The target is a Tim44-like domain-containing protein from Burkholderiaceae, and the sequence shown may be just one domain of it. Its site spans helices, strands and loops, and mixes hydrophobic side chains with charged ones.

Target sequence: MKNDKRTDSFLTFARTSFLLMQRLWDAGDMEQIRKLVSARLQSRLERDLAARGDRINHTEVKRLDLELIPNSADEIGATVSVRFRGEMREDTDAAIERFEDIWHFLRIDNNEDGWQIDDIEIVI

Starting nanobody: EVQLQESGGGLVQAGGSLRLSCAASGRTKSIKFEGWFRQAPGKEREFVAEILWSGGRTYYADSVKGRFTISRDNAKNTVYLQMNSLKPEDTAVYYCAAQKRRLISRDYWGQGTQVTVSS

In silico complex, binder last:
Amino acid sequence: MKNDKRTDSFLTFARTSFLLMQRLWDAGDMEQIRKLVSARLQSRLERDLAARGDRINHTEVKRLDLELIPNSADEIGATVSVRFRGEMREDTDAAIERFEDIWHFLRIDNNEDGWQIDDIEIVI
Amino acid sequence: EVQLQESGGGLVQAGGSLRLSCAASGRTKSIKFEGWFRQAPGKEREFVAEILWSGGRTYYADSVKGRFTISRDNAKNTVYLQMNSLKPEDTAVYYCAAQKRRLISRDYWGQGTQVTVSS
């Protein structure tokens, strides 16, 4: 058949994760962010949030397209990478600009179908 | 690539003033946020002030509000931090930073300039 339903389900999850992460980051809600990210990414985000101070960000995603990146699977199938492309405004007065990210998701290997965001690459 | 060069640090008496400068060179068109951070000995780096390139909005840490002013000269690609009513607690290495994107953006940092406020 044409579509892989597991791929579509994962891309729906990835889309939700991207949008949720933007909202949580805008609000500086590290408590909720910790629930979405690996320990490695958490440490980086905590430094960056501390450097941000009391600012409140406002991000408006205008267009968001996703593409699953075919990876050589690691031997346990523990990672999935997704390309996010689109347009966003990153402050109330900012211009709408194109963006491209690659997000790396890591499976939580404790008998559950959970995923954590392990790394985010900003391409543009 | 973006290069940042701070200047203007030094020794000053409490109650005095200093103006820090941060000149940017390289691919500066990609920068959207510029600001100042500081780090006192034995402490973590902390936010001081930031200015948005477009629109000119400014943000300040509570500890410096009313005393410090951030501004930008677009023609010179230079950001300034005017520090008035300085206190010994303001003693730190001050770093200029620039950012292309809020979320998990690669930040560009200067080397830092020492500010020492004596009582």

All structures and binding effects here are inferred by computation, not observed in experiments. Residues are numbered sequentially along each chain, without an antibody scheme. Each candidate edits the parent, meaning the best binder so far. The first parent has no reliably predicted position on the target.

## Candidate 1

Do K32R, R102K, L103F and I104L leave predicted affinity unchanged?

Result: No, predicted affinity increases, and this becomes the parent. A defined complex emerges. In the binder's CDR3 loop, Phe103 rests against target Met21, Trp25, Trp103 and Ile120, and Leu104 against target Leu41, Arg44, Leu45 and Ile120. The backbone of binder Lys102 hydrogen-bonds to target Trp25 and Glu90, while CDR1's Arg32 forms a salt bridge with target Glu97. Covering the hydrophobic patch plausibly helps, though no edit can be credited alone.

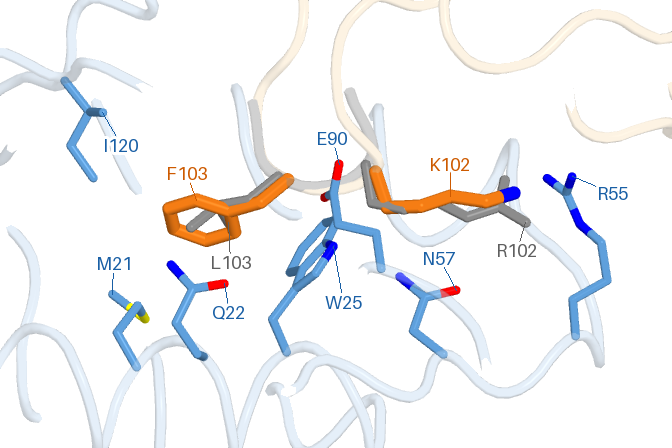
L103F and R102K near target Met21, Trp25, Glu90 and Ile120, with old side chains gray, new ones orange and target residues blue. Each close-up shows one of several predicted models, with close polar atoms joined by dashes; the text counts only contacts that most of the models share.

## Candidate 2

Should I expect F33S and K102S to leave binding intact, or change it?

Result: Expect a change for the worse, so the parent stays. The binder's placement becomes uncertain. Its Phe33 and Lys102 both lie against target Glu90 in the parent, and serines may be too short to replace them.

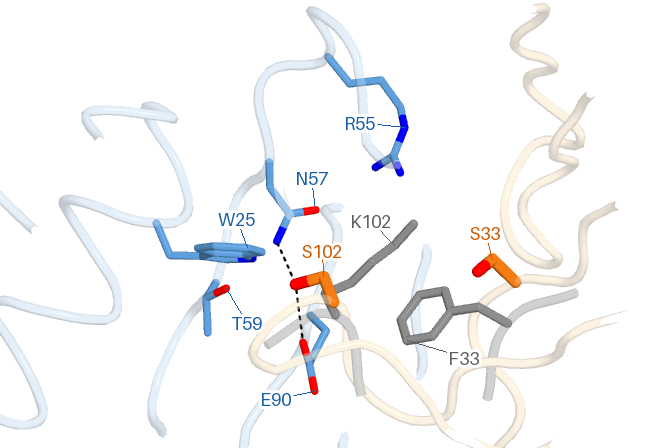
K102S and F33S near target Trp25, Arg55 and Glu90.

## Candidate 3

Should R101G and F103Y go into the affinity-maturation round?

Result: No; they severely undermine predicted binding, leaving no dependable pose. Glycine removes the charge that binder Arg101 offers target Glu90 and Asp101, while tyrosine brings a hydroxyl to the hydrophobic patch. Either could be responsible.

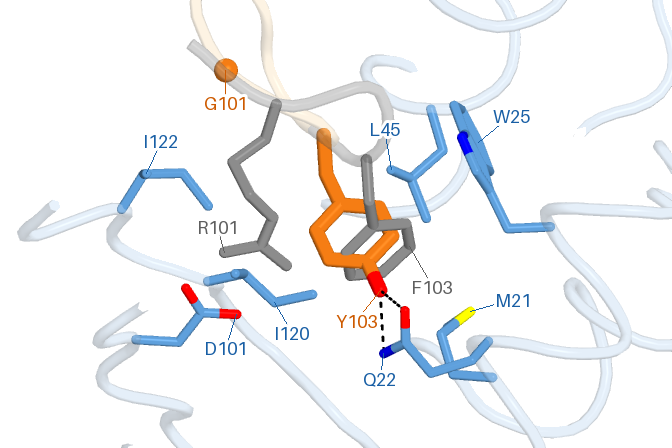
F103Y and R101G near target Met21, Trp25, Asp101 and Ile122.

## Candidate 4

Up, down or flat: how do F33H and Q99R affect predicted binding?

Result: Up in the model, and both carry forward. Binder His33 hydrogen-bonds to target Glu90, which a phenylalanine ring cannot do, while binder Arg99 only grazes target Asp48. Both plausibly suit these acidic neighbours. Elsewhere, CDR3 gains contacts with target Val123 and Ile124, and binder Glu50 loses its salt bridge to target Arg55.

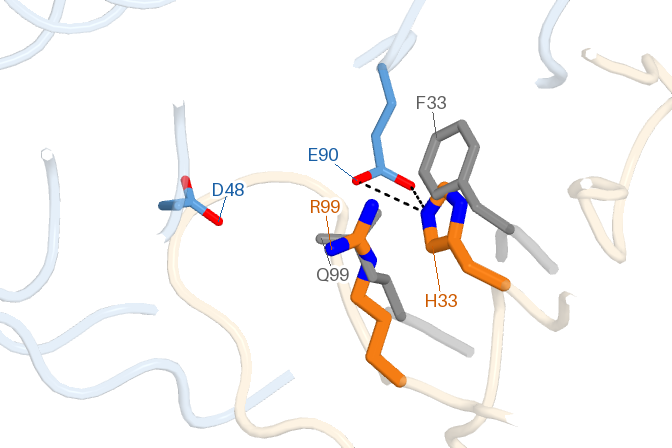
F33H and Q99R with target Asp48 and Glu90.

## Candidate 5

Do Y59R, F103A and L104K leave predicted affinity intact?

Result: No, predicted affinity drops steeply, and the parent stands. No clear complex forms. Alanine removes the ring covering target Trp25, and lysine puts a charge where leucine meets target Leu45 and Ile120. These seem likelier causes than replacing CDR2's Tyr59, which only brushes target Arg55.

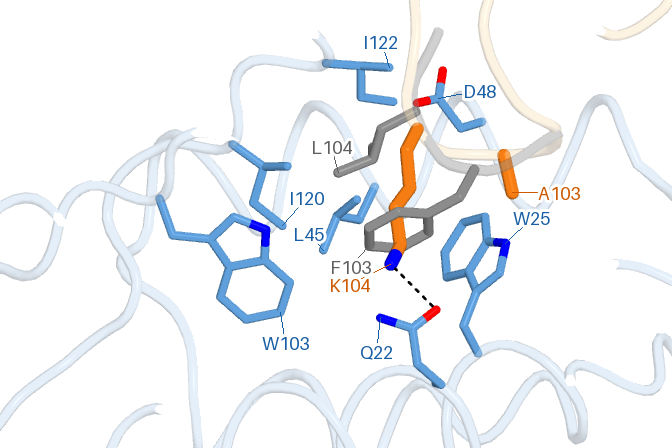
L104K and F103A near target Trp25, Leu45 and Ile120.

## Candidate 6

Should I expect R101L and K102N to preserve binding, or change it?

Result: Expect a large change for the worse, so neither is kept. The model cannot settle on a pose. Both side chains lose their positive charge, probably costing the salt bridges from binder Arg101 to target Glu90 and Asp101, and from binder Lys102 to target Asp91.

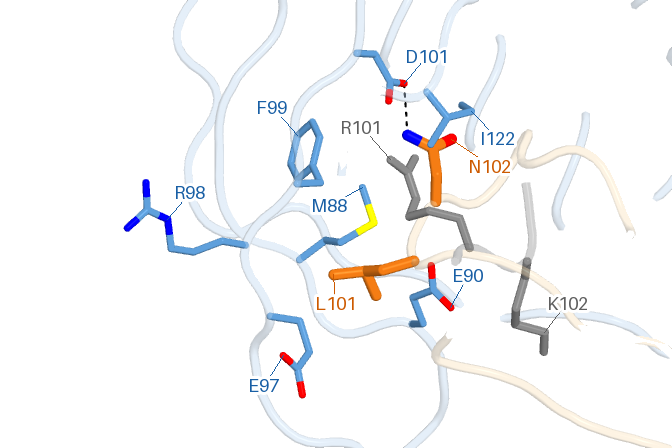
R101L and K102N near target Glu90, Asp101 and Ile122.

## Candidate 7

Should E34Q and S54K go into affinity maturation?

Result: Optional; predicted binding is about the same, and the parent stays. Binder position 34 makes no lasting contact either way. In CDR2, Lys54 lies against target Glu97 in place of serine's hydrogen bond, and binder Arg32 loses its salt bridge to that glutamate.

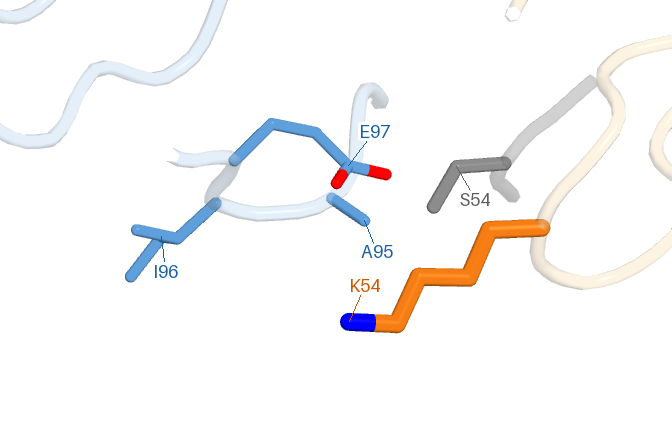
S54K with target Ala95, Ile96 and Glu97.

## Candidate 8

Up, down or flat: what does S54K alone do to predicted binding?

Result: Essentially flat in the model, so it is not adopted. Binder Lys54 leans on target Ala95 and Glu97 without forming a salt bridge, apparently an even trade for serine's hydrogen bond.

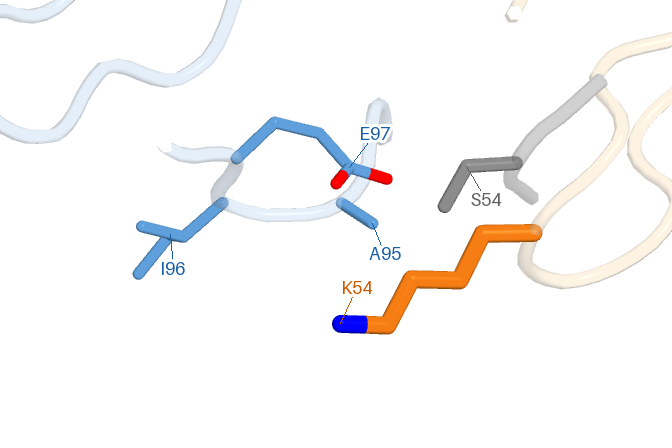
S54K beside target Ala95, Ile96 and Glu97.

## Candidate 9

Do R32Y, E34M, K102S and F103D leave computed affinity intact?

Result: No, computed affinity falls sharply, and the edits are discarded. The binder has no trustworthy placement. It gives up the charges that pair with target Glu97 and Asp91, and an aspartate is probably costly to bury among target Met21, Trp25 and Ile120.

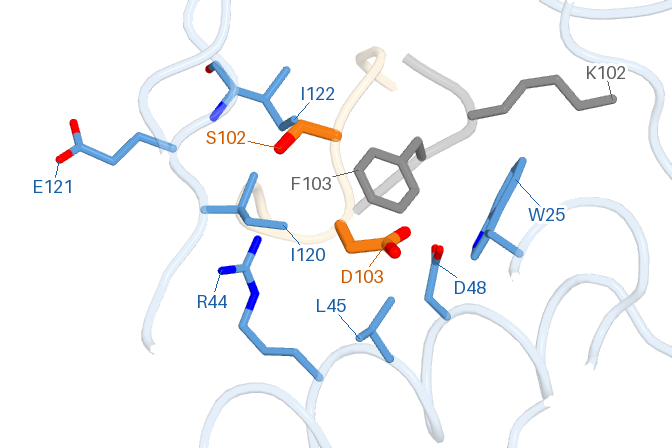
F103D and K102S laid onto the parent's pose, near target Trp25, Leu45 and Ile120.

## Candidate 10

Should I expect S30N, L52G, S54K and K100R to leave binding intact, or change it?

Result: Expect a change for the better, making this the parent. Binder Lys54 now forms a salt bridge with target Glu97, as binder Arg32 loses its own. CDR2 makes backbone-to-backbone hydrogen bonds with target Ala95 and Asp93, and binder Glu50 pairs with target Arg55 again. Binder Arg100 hydrogen-bonds to the target backbone at Ile122 and Val123, while binder Asn30 skims target Ile124. Since S54K alone is neutral, the flexible glycine at binder position 52 may let the loop settle differently.

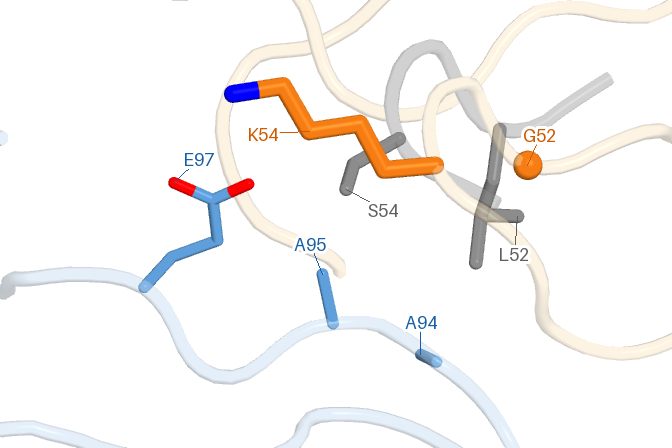
S54K and L52G with target Ala94, Ala95 and Glu97.

## Candidate 11

Should S105T go into the affinity-maturation round?

Result: Optional; predicted binding seems unaffected, and serine stays. With its extra methyl, this CDR3 residue sits more fully against target Ile122, but binder Arg101 stops packing against target Ile124. Gains and losses appear to cancel.

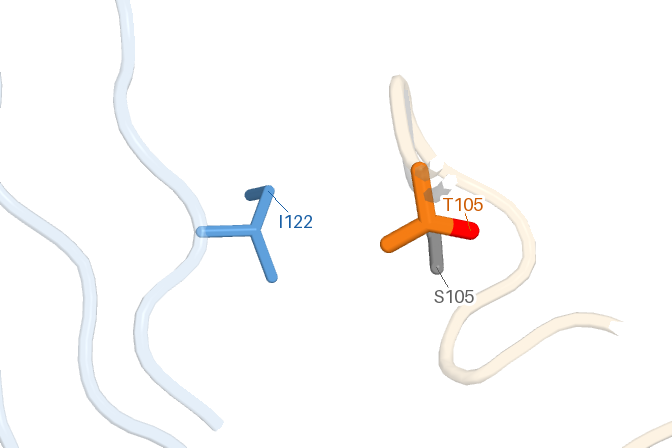
S105T beside target Ile122.

## Candidate 12

Up, down or flat: how do E50D, G56L, R99D and S105R affect modelled binding?

Result: Far down in the model, so the parent remains. No convincing pose survives. Binder Arg99 by now forms a salt bridge with target Asp48, which aspartate would likely repel. Leucine may also crowd the spot where binder Gly56 meets the backbone of target Asp93, though the edits cannot be separated.

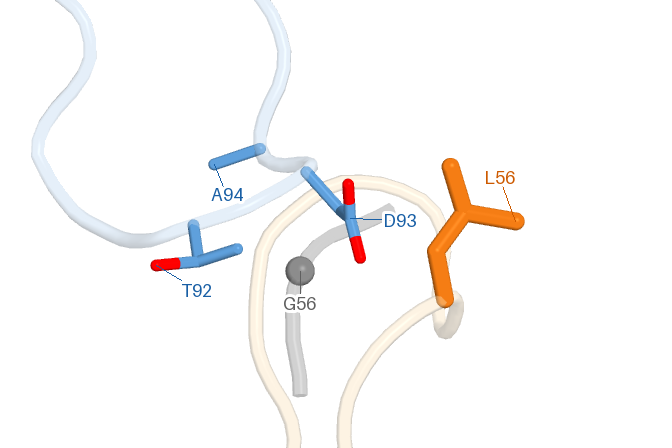
G56L laid onto the parent's pose, near target Thr92, Asp93 and Ala94.

## Candidate 13

Do E34Q, R106A and D107Y leave predicted affinity where it is?

Result: No, predicted affinity rises, and all three carry forward. None of the old side chains touches the target steadily, and of the new ones only CDR3's Tyr107 does, hydrogen-bonding to target Arg55. The binder backbone also gains hydrogen bonds to target Asp91 and Trp25, so part of the benefit may be indirect.

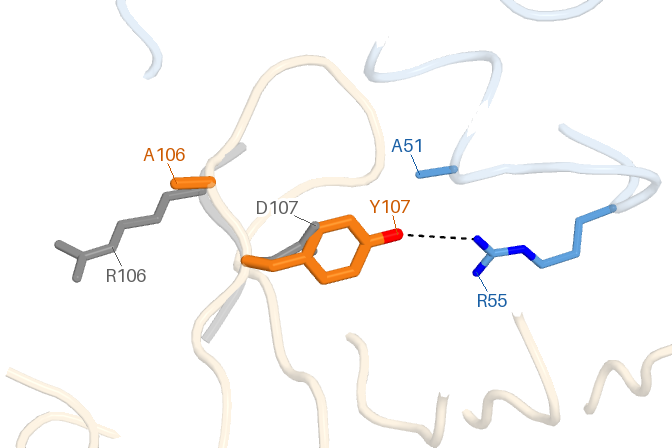
D107Y and R106A with target Ala51 and Arg55.

## Candidate 14

On this parent, should I expect S105T to leave binding intact, or change it?

Result: Expect a change for the worse, so serine stays. Threonine again meets target Ile122, and binder Arg101 again loses its packing against target Ile124. This time binder Leu104 also loses contact with target Ile122, which may explain why a previously neutral edit now has a cost.

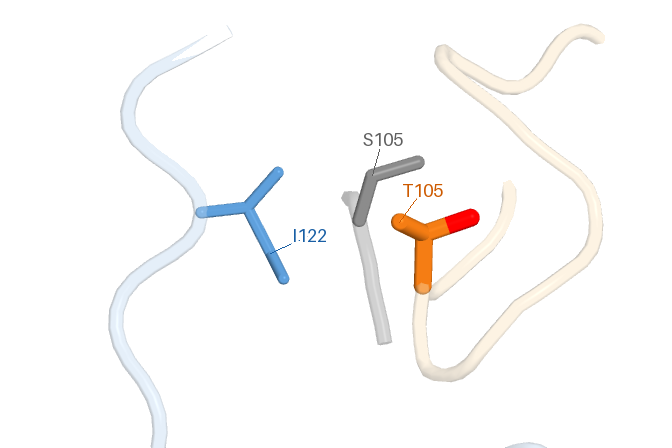
S105T with target Ile122.

## Candidate 15

Should Y59H go into affinity maturation?

Result: Yes; it boosts predicted binding and joins the parent. Binder His59 keeps tyrosine's hydrogen bond and packing with target Asp91 but gives up target Arg55 and Ile56, while binder Phe103 gains contact with target Ile122. The smaller ring may let the binder seat better, though local contacts alone do not explain the gain.

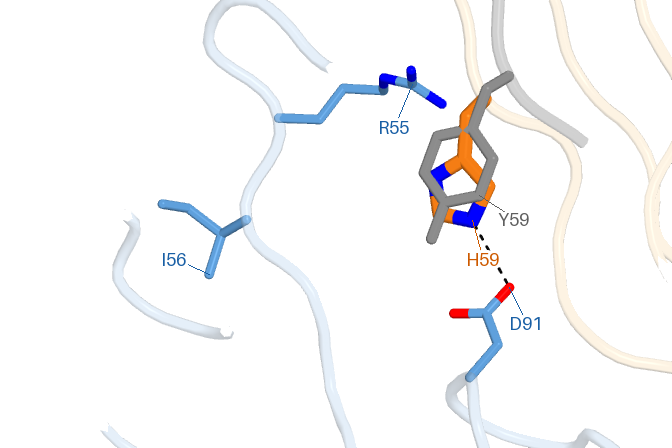
Y59H with target Arg55, Ile56 and Asp91.

## Candidate 16

Up, down or flat: how do R32D, K54Y, R57K and R101Y affect predicted binding?

Result: Sharply down in the model, and none is retained. The pose becomes unreliable. In the parent, binder Lys54 pairs with target Glu97, binder Arg57 with target Asp93, and binder Arg101 with target Glu90 and Asp101. Stripping positive charge while placing an aspartate near target Glu97 probably spoils this match.

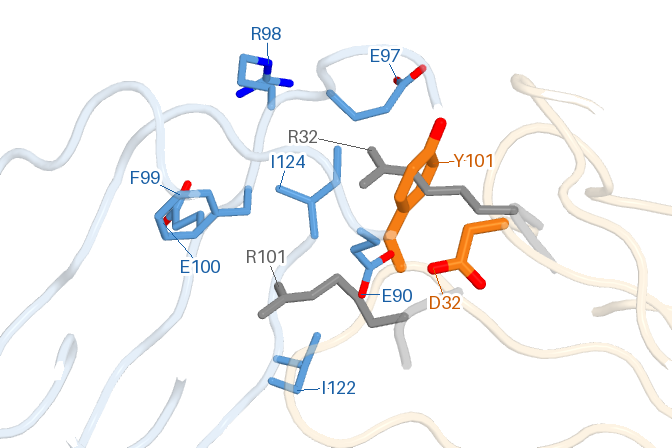
R101Y and R32D laid onto the parent's pose, near target Glu90, Glu97 and Ile124.

## Candidate 17

Does R99G leave predicted affinity intact?

Result: No, predicted affinity drops greatly, so arginine stays. The salt bridge to target Asp48 disappears, and a new hydrogen bond there from binder Ser105 does not compensate. Binder His33 also loses target Glu90, and binder Lys54 its backbone bond to target Ala95, suggesting that the arginine helps position the other loops.

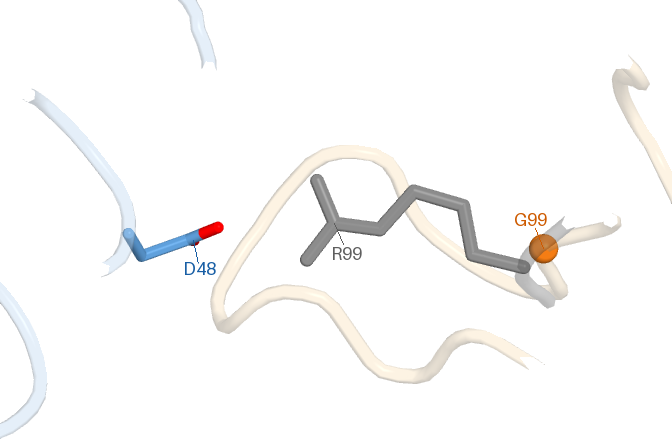
R99G beside target Asp48.

## Candidate 18

Should I expect H33N, G55R, R57S and R101Q to preserve binding, or change it?

Result: Expect much weaker binding, so the parent is kept. No well-defined complex is predicted. Glutamine cannot reproduce binder Arg101's salt bridges, nor serine binder Arg57's bridge to target Asp93. Lost charge is a likely cause, though disturbing binder His33 or adding bulk at binder Gly55 may contribute.

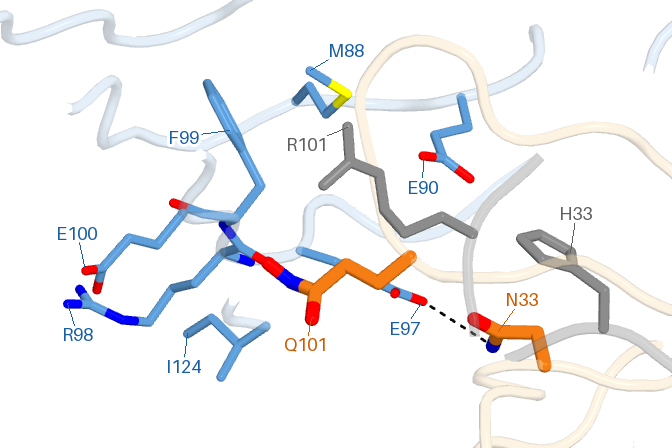
R101Q and H33N near target Met88, Glu90 and Ile124.

## What does this target want from a binder?

The best design is candidate 15, predicted to bind far better than the start, with a confidently modelled interface.

Final sequence: EVQLQESGGGLVQAGGSLRLSCAASGRTKNIRHQGWFRQAPGKEREFVAEIGWKGGRTHYADSVKGRFTISRDNAKNTVYLQMNSLKPEDTAVYYCAARRRKFLSAYYWGQGTQVTVSS

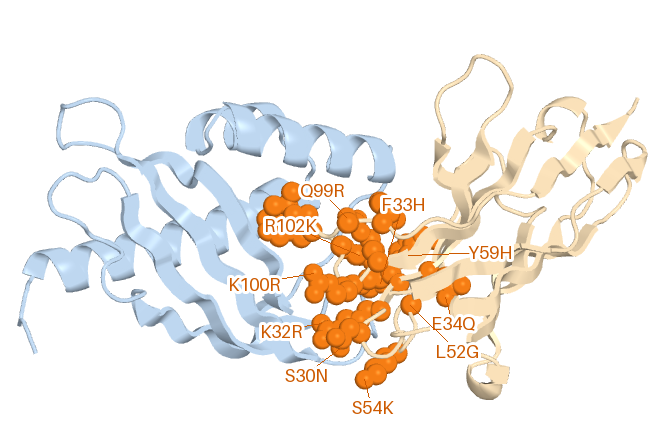
The whole final complex, with the target pale blue, the binder pale orange and side chains that differ from the start as orange spheres.

The predictions favor a hydrophobic pair in CDR3, Phe103 and Leu104, covering target Met21, Trp25, Leu45, Trp103, Ile120 and Ile122. Around it they favor positive side chains facing the target's acids: binder Arg99 at target Asp48, binder Arg101 at target Glu90 and Asp101, and binder Lys102 at target Asp91. CDR2's Lys54 and Arg57 extend the pattern to target Glu97 and Asp93, while its Glu50 answers target Arg55.

They also favor hydrogen-bonding histidines at binder positions 33 and 59, facing target Glu90 and Asp91, and a glycine-rich CDR2 lying backbone to backbone with the target's loop. Single edits support binder Arg99 and His59 directly; the other preferences above are inferred from grouped edits and contacts.

The predictions disfavor shrinking the hydrophobic pair or making it polar, removing or reversing the positive charges that meet target acids, and enlarging binder Ser105. An edit that is neutral on one parent is worth checking again on the next.